Designing a minibinder for an Xre family transcriptional regulator

Target, from Caldisericum exile (possibly one domain of the protein): MGVREYFVERLKEALKEKDLTQSELARRTGISIAYISQLIQGKKTPTIKVVAKIAEALDLPPSYFIEKTDIKILFHLDKDLTEEDIRAIEAFVDYLKKRKSGNKETN

Starting minibinder, 79 residues: SSVVELVEELQEVQLGILERRGFGSRKTRRRFRRKYEKILRKLRAKKAQTDADLASGIILGIAAMLDVMEEARAEAAAQ

The predicted pose of the binder on its target:
Amino acid sequence: MGVREYFVERLKEALKEKDLTQSELARRTGISIAYISQLIQGKKTPTIKVVAKIAEALDLPPSYFIEKTDIKILFHLDKDLTEEDIRAIEAFVDYLKKRKSGNKETN
Amino acid sequence: SSVVELVEELQEVQLGILERRGFGSRKTRRRFRRKYEKILRKLRAKKAQTDADLASGIILGIAAMLDVMEEARAEAAAQ
Repeated sequence: MGVREYFVERLKEALKEKDLTQSELARRTGISIAYISQLIQGKKTPTIKVVAKIAEALDLPPSYFIEKTDIKILFHLDKDLTEEDIRAIEAFVDYLKKRKSGNKETN
Repeated sequence: SSVVELVEELQEVQLGILERRGFGSRKTRRRFRRKYEKILRKLRAKKAQTDADLASGIILGIAAMLDVMEEARAEAAAQ
């Protein structure tokens, strides 16, 4: 399942469970109702800030909306992150994952 | 062993980004650290340990960095 498709399914489920409208989500997040409609229709993939704002408004962790393996896709969608910024973050994230893996084996 | 420690280390990478991009003022760094402390408090409270918790911390940290950049640009434009 693609990152956009997964996000849309989880957002629809969360709105249904919390009995919230798209208008109320727009009000809580400060995101335009037009943009939220495009997200729900699957016409846009959310940016990092949009994911964070929606997660906060719904009292859910960002990982509810984005699978852990898809985070790097979001880095490349944000216009305020340069390629240099993305490389620094990804290099560090990869370092952290290797360190976590390497340290687990011995108890 | 702790997701919290890993996310704390990422804060320093992001402070480096802010400085390189021209957002390294004392005011902007303080705002970023305040936003980041909120993130760390949430992760500590849930005893964050999973890859999903790490993913959430990364997303929230980057969002906080982008927020302070936007705030700094808005203040400059208002002059």

The site is largely helical. Binder helix 1 lies along the target's E84 to R99, while binder helix 3 meets the target's I48, K49, P62, S63 and several residues from K68 to K100. All structures here are models, and every stated effect on binding comes from a computed interface score rather than from an experiment. Each mutant is made from, and compared with, the working design, which is the starting sequence until a mutant outscores it.

1. Binder L60 rests on target P62, and binder I62 on target I48, F75 and I89. What does L60K/I62P do? It is predicted to weaken binding severely, and no reliable pose emerges. Proline probably disrupts helix 3 where it presents a hydrophobic side chain, though the new lysine may also contribute.

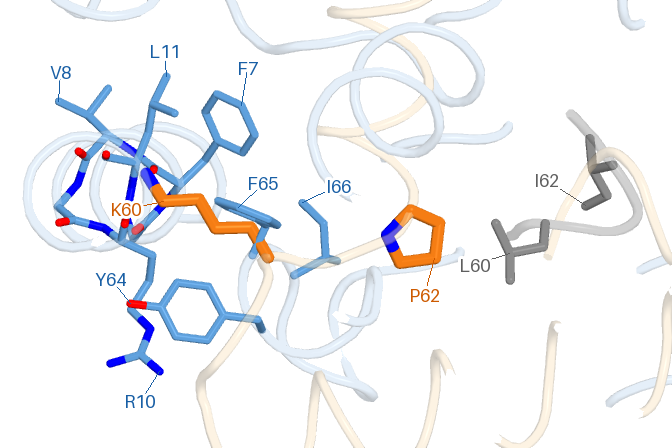
I62P and L60K overlaid on the earlier pose near target Y6 to L11 and Y64 to I66, with old side chains gray, new ones orange and target residues blue. Only one of the repeated predictions is pictured each time, with dashes for its possible hydrogen bonds; the discussion ignores those that don't recur across predictions.

2. Binder A52 grazes target S63, and binder D67 forms a salt bridge with target K49. How does A52V/D67L compare? It scores below the working design. Valine adds only a faint contact with target T69, and leucine lies against K49 without pairing with its charge. Losing that bridge, along with the one from binder D51 to target K68, may explain the drop.

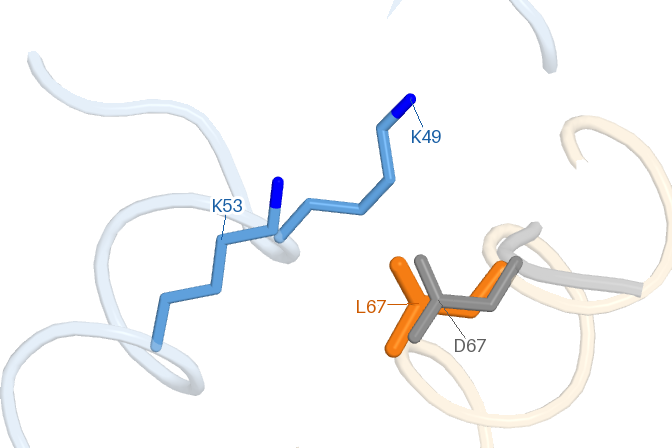
D67L with target K49 and K53.

3. Binder L6 touches target L96, while binder S56 sits on target P62 and hydrogen-bonds to both the backbone and side chain of target S63. What follows from L6E/S56Y? The mutant is far inferior by the score. The pose shifts, glutamate just reaches target R99, and tyrosine keeps the P62 contact but neither hydrogen bond. A large ring may fit poorly where serine tucks in.

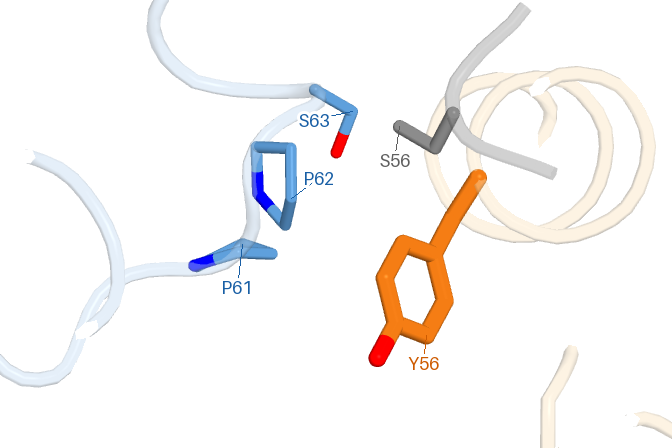
S56Y with target P61, P62 and S63.

4. Binder M69 brushes target D80, and binder E70 pairs with target K49. What is the effect of M69R/E70I? Binding is predicted to weaken. Arginine gains a salt bridge to target D85, but isoleucine offers K49 only packing, and binder I17 leaves target D85 and I89 for A88. The new bridge apparently does not repay these losses.

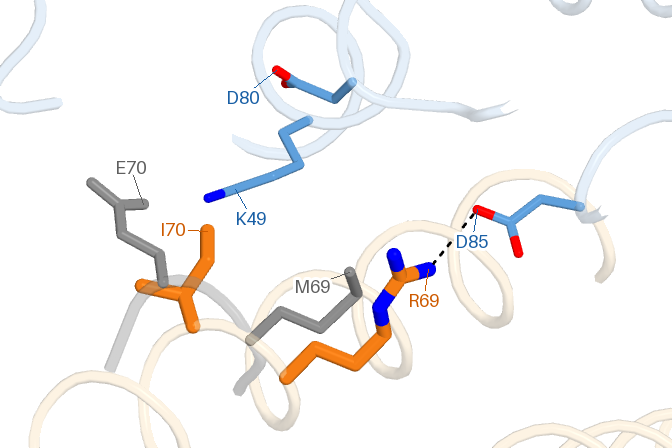
E70I and M69R with target K49, D80 and D85.

5. Binder L60 contacts target P62, and binder I62 meets the target's I48, F75 and I89. How does L60M/I62H fare? It scores far below the working design. Methionine reaches target A52 as well as P62, while histidine trades I89 for target L81 and hydrogen-bonds to target D78. Placing a polar ring among hydrophobic residues is a plausible cost, although the two substitutions cannot be separated.

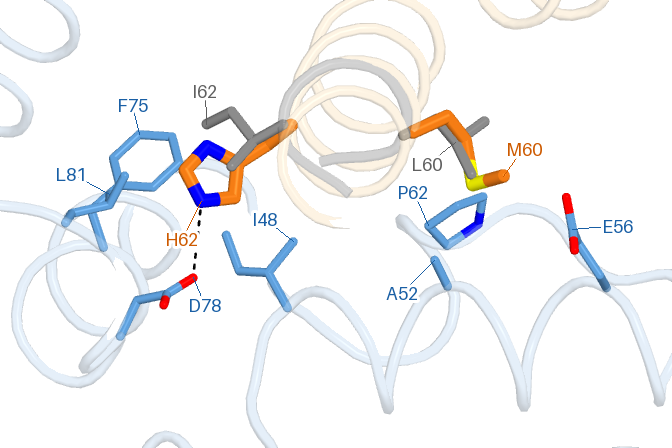
I62H and L60M with target I48, A52, E56, P62, F75, D78 and L81.

6. Binder K46, in helix 2, only skims target P61, whereas binder I58 lies against target F75 and V93. What happens with K46Q/I58R? Predicted binding falls sharply, and the binder cannot be placed with confidence. A long, charged arginine on a nonpolar patch is the likelier cause.

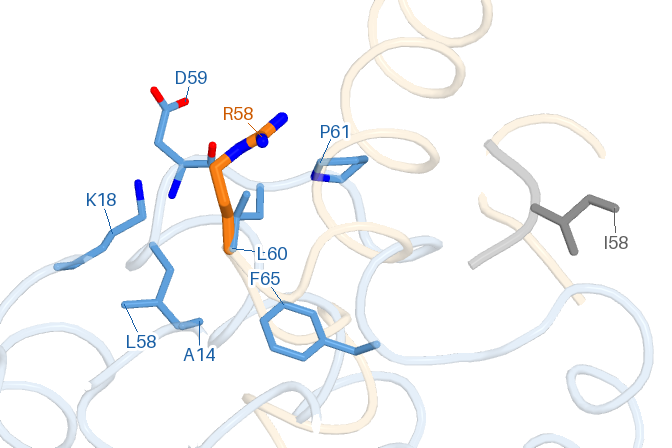
I58R overlaid on the earlier pose, with target A14, K18, L58 to P61 and F65.

7. Binder S56 hydrogen-bonds to target S63 beside P62, and binder R73 bridges to target D80. Where does S56F/R73F rank? It is much inferior by the score and has no dependable pose. Phenylalanine can reproduce neither polar interaction, and its bulk may also crowd position 56.

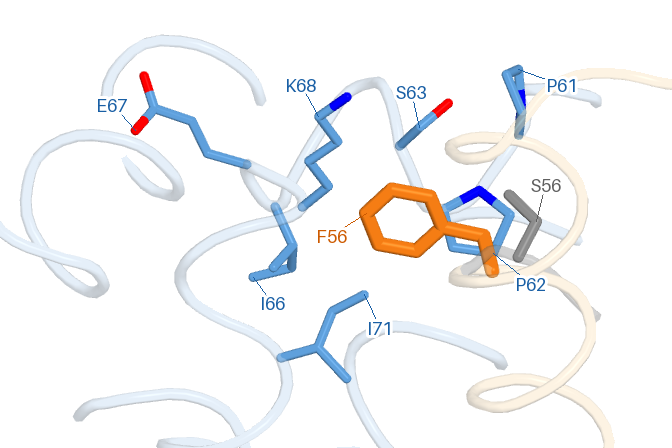
S56F with target P61 to S63, I66 to K68 and I71.

8. Binder R20 forms salt bridges with target E84 and D85, and binder A55 nestles against target K68 and I71. What comes of R20H/A55W? The mutant scores far lower, leaving the pose uncertain. Tryptophan may be too large for the space around position 55. Histidine is also shorter than arginine and mostly uncharged, but its share of the effect is unknown.

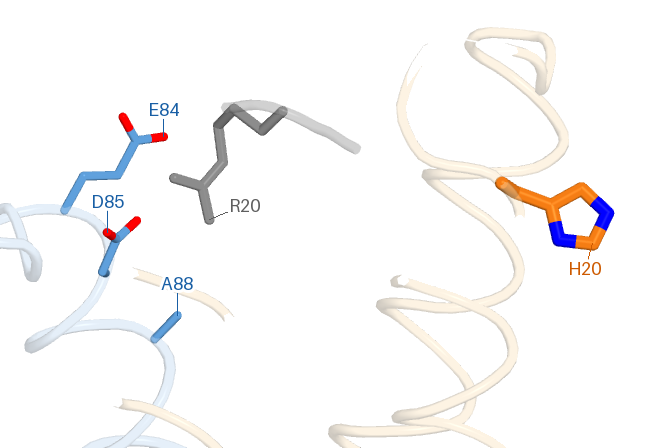
R20H overlaid on the earlier pose, with target E84, D85 and A88.

9. Binder A63 touches target K49, and binder L66 touches target K49, D80 and L81. How does A63V/L66F affect the interface? It is predicted to weaken binding greatly. Valine meets target I48 and A52, phenylalanine meets target D78, D80 and L81, and both leave K49. The added bulk may unseat helix 3, since binder A55 loses its packing and binder R73 its bridge.

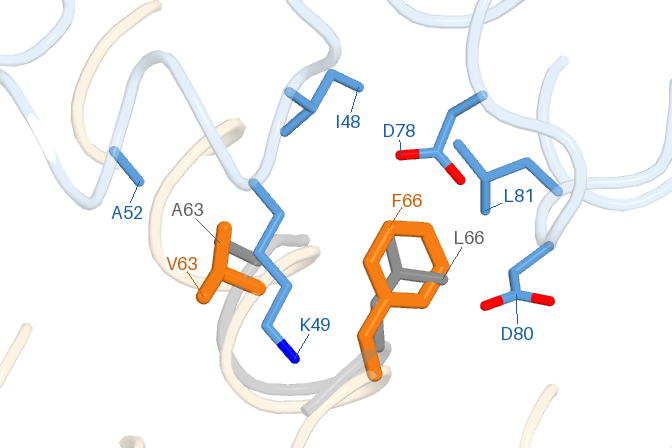
L66F and A63V with target I48, K49, A52, D78, D80 and L81.

10. Binder A52 is at the edge of target S63, while binder L66 lies among target K49, D80 and L81. What does A52R/L66D yield? This mutant is inferior by the score. R52 gains hydrogen bonds and packing with S63, but D66 sits close to the target's acidic D78 and D80. Repulsion and lost hydrophobic contact probably outweigh the gain.

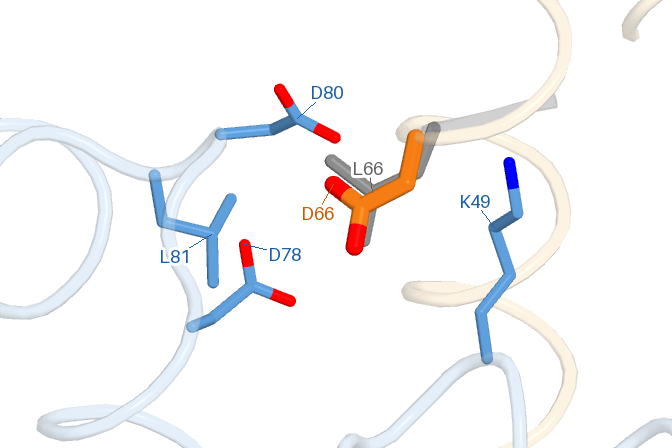
L66D with target K49, D78, D80 and L81.

11. Binder S56 engages target P62 and S63, and binder L66 covers target K49, D80 and L81. What is predicted for S56R/L66V? Binding weakens drastically in the prediction, with no trustworthy pose. Arginine is unlikely to mimic serine's short-range hydrogen bonds, and valine may be too short to fill leucine's place.

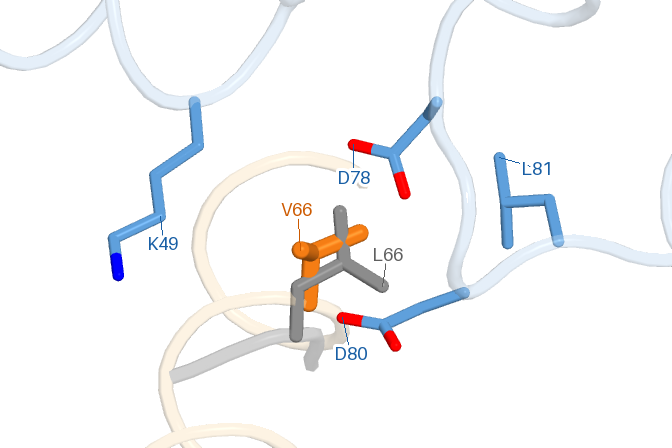
L66V with target K49, D78, D80 and L81.

12. Binder E9 lies on target F92 and pairs with target R99, while binder I17 contacts target D85 and I89. How does E9K/I17F score? It falls far below the working design. Lysine finds no stable partner, and phenylalanine settles on target A88 and I89. Reversing the charge opposite R99 is a likely penalty, and the ring may disturb neighbouring binder V13 and R20, which both lose packing.

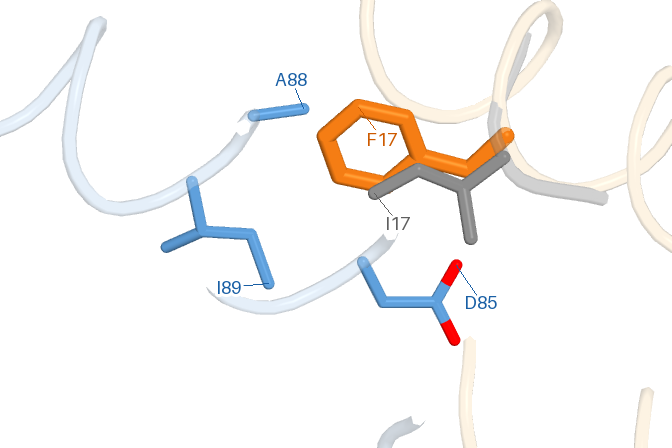
I17F with target D85, A88 and I89.

13. Binder L60 leans on target P62, and binder A63 on target K49. What does L60E/A63V change? The score marks it as greatly inferior. Glutamate still touches P62, and valine adds target I48 and A52, but binder D51 loses its bridge to target K68. Both mutants carrying A63V score poorly, suggesting limited room there, though a charge against proline could hurt too.

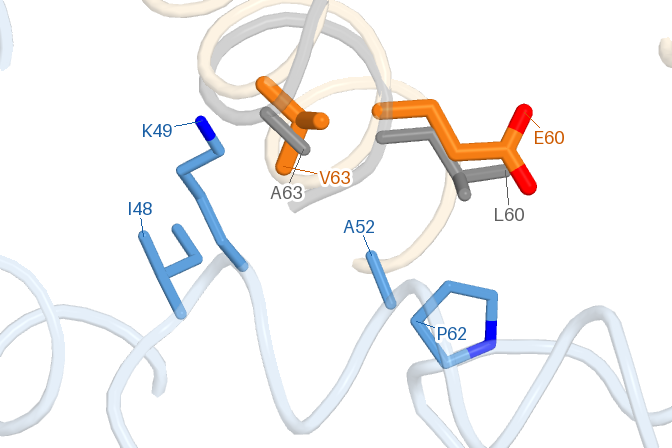
A63V and L60E with target I48, K49, A52 and P62.

14. Binder R20 pairs with target E84 and D85, and binder D67 with target K49. What is the result of R20P/D67E? It is predicted to weaken binding. The pose moves, proline has no lasting contact, and glutamate merely grazes target K49 and K53. Proline may distort helix 1, and keeping the negative charge at 67 does not preserve the bridge in this model.

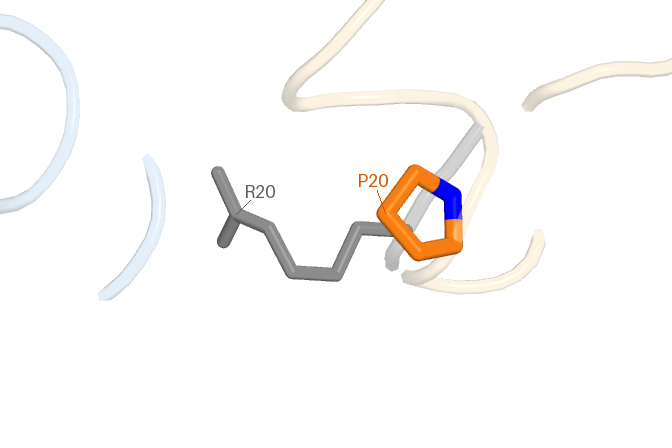
R20P, with the old binder overlaid on the new pose and no target residue near enough to draw.

15. Binder S56 hydrogen-bonds to target S63, and binder M65 lightly touches target L81. How does S56V/M65F perform? It scores far below the working design and yields no convincing pose. Valine is fairly small but has no hydroxyl, so bulk may not be the only issue at 56. The phenylalanine's role remains unresolved.

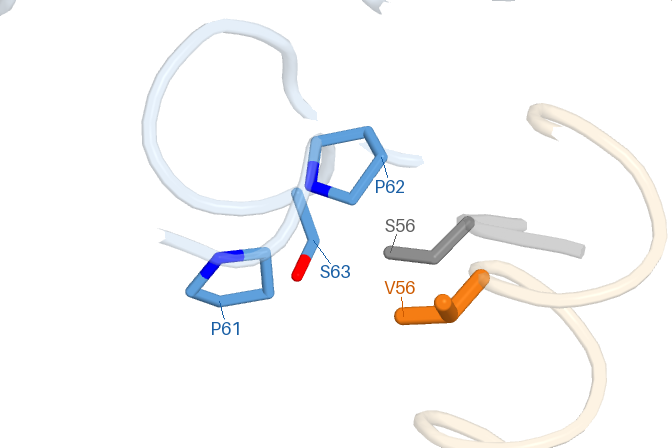
S56V with target P61, P62 and S63.

16. Binder L6 rests on target L96, and binder A55 on target K68 and I71. What does L6E/A55L do? It is predicted to strengthen binding and becomes the working design. Glutamate keeps the L96 contact and bridges to target K100, while leucine adds target S63 to alanine's contacts. Leucine may fill space that tryptophan overfills. L6E also appears in mutant 3, which suggests that S56Y is the problem there, but neither substitution here is tested alone.

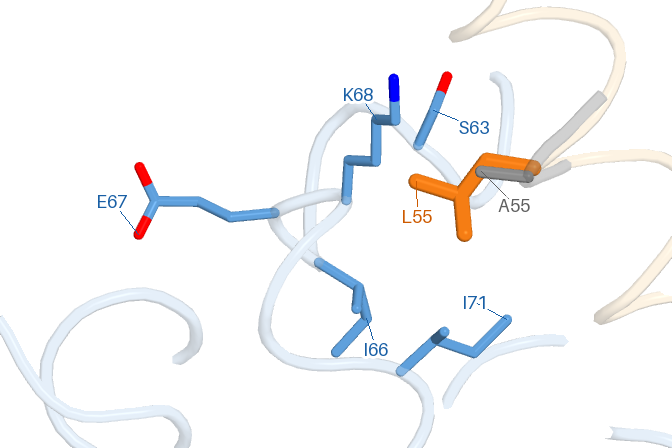
A55L with target S63, I66, E67, K68 and I71.

17. Binder S56 retains its contacts with target P62 and S63, and binder I58 now lies on target I71. How does S56A/I58V compare? It is inferior by the score. Alanine keeps P62 but forfeits both hydrogen bonds, and valine only brushes target F75. Alanine cannot be too bulky, so the missing hydroxyl, the reduced packing at 58, or both are probably responsible.

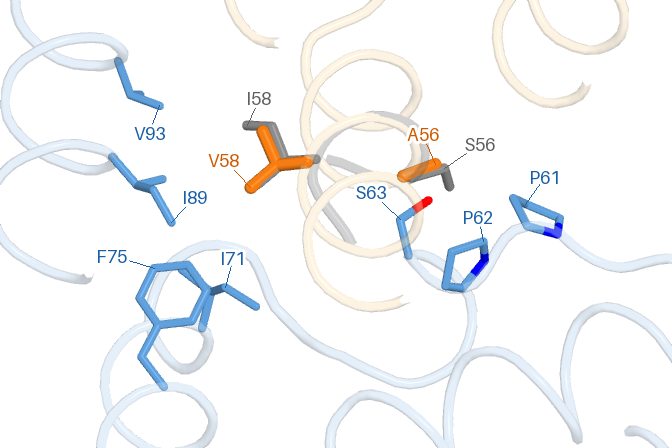
S56A and I58V with target P61 to S63, I71, F75, I89 and V93.

18. Binder R20 still bridges to target E84 and D85, and binder L66 touches target K49, D80 and L81. What follows from R20Q/L66I? The mutant scores above the working design and replaces it. Glutamine makes no persistent contact, while isoleucine exchanges D80 for target I89. The pose shifts, bringing binder L10 onto target Y95 and L96, and binder V13 onto Y95. Better hydrophobic packing may outweigh the lost bridges, though the credit cannot be divided between the substitutions.

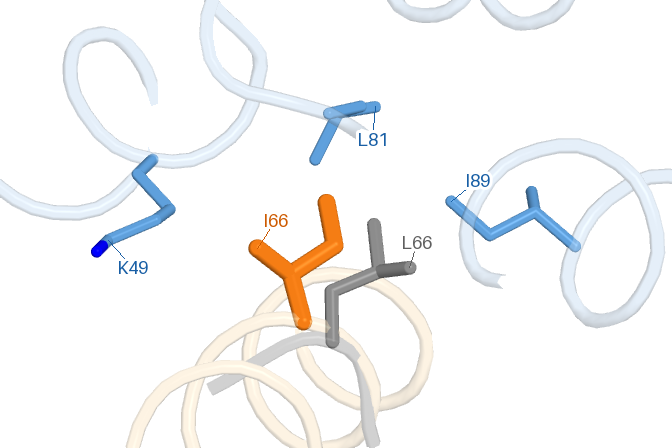
L66I with target K49, L81 and I89, the old binder overlaid on the new pose.

19. Binder K46 skims target P61, and binder M69 now lies against target D85 and A88. What is the effect of K46R/M69Q? It is predicted to weaken binding substantially. Arginine settles on P61, but glutamine has no steady contact. The pose shifts again, and binder L10 and V13 lose their recently gained packing, suggesting that methionine helps hold that arrangement.

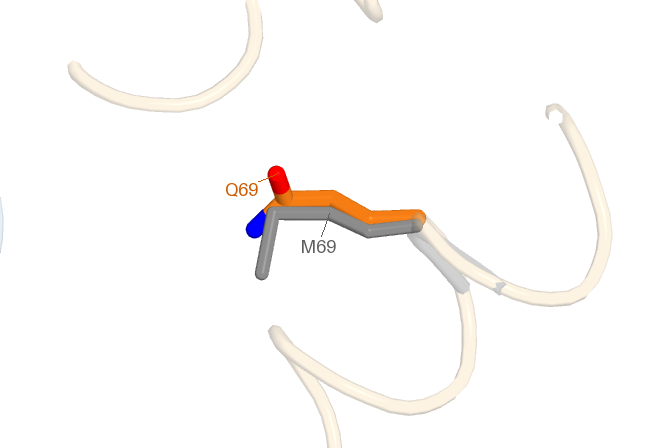
M69Q, with the old binder overlaid on the new pose and no target residue close enough to show.

The best design is mutant 18, which carries L6E/R20Q/A55L/L66I. It scores far above the starting design, and its interface is predicted with confidence.

Final sequence: SSVVEEVEELQEVQLGILEQRGFGSRKTRRRFRRKYEKILRKLRAKKAQTDADLLSGIILGIAAMIDVMEEARAEAAAQ

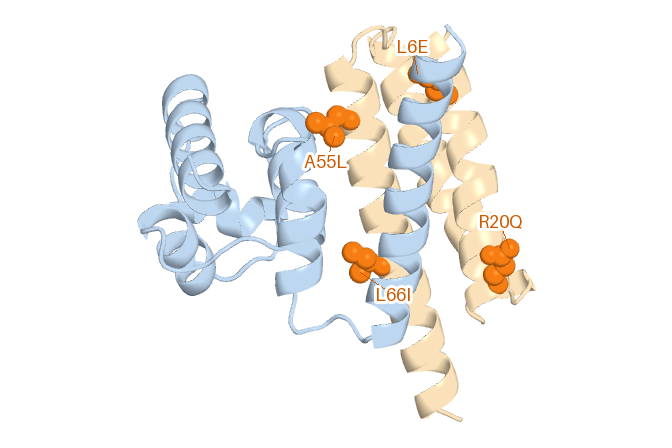
The final complex, with the target pale blue, the binder pale orange and side chains that differ from the start shown as orange spheres.

Because the substitutions come in pairs, preferences at single positions are inferences. The predictions favor a broad hydrophobic face. Binder L10, V13 and I17 cover the target's A88, A91, F92, Y95 and L96. On helix 3, binder I58 meets target L96, I59 and L60 meet target P62, I62 and I66 share target I89, and M65 and M69 share target A88. Size appears to matter, with leucine favored over tryptophan at binder position 55, isoleucine over valine or phenylalanine at 66, and alanine over valine at 63.

Among polar residues, the predictions favor keeping binder S56 for its hydrogen bonds to target S63, since every mutant that replaces it scores lower. They also favor the binder's D67 and E70 opposite target K49, and its E9 opposite target R99. The salt bridges from binder position 20 appear dispensable. The models argue against proline in the contacting helices, charged or polar side chains at binder positions 58, 62 and 69, large rings at 55 and 56, and an acid at 66 beside the target's D78 and D80.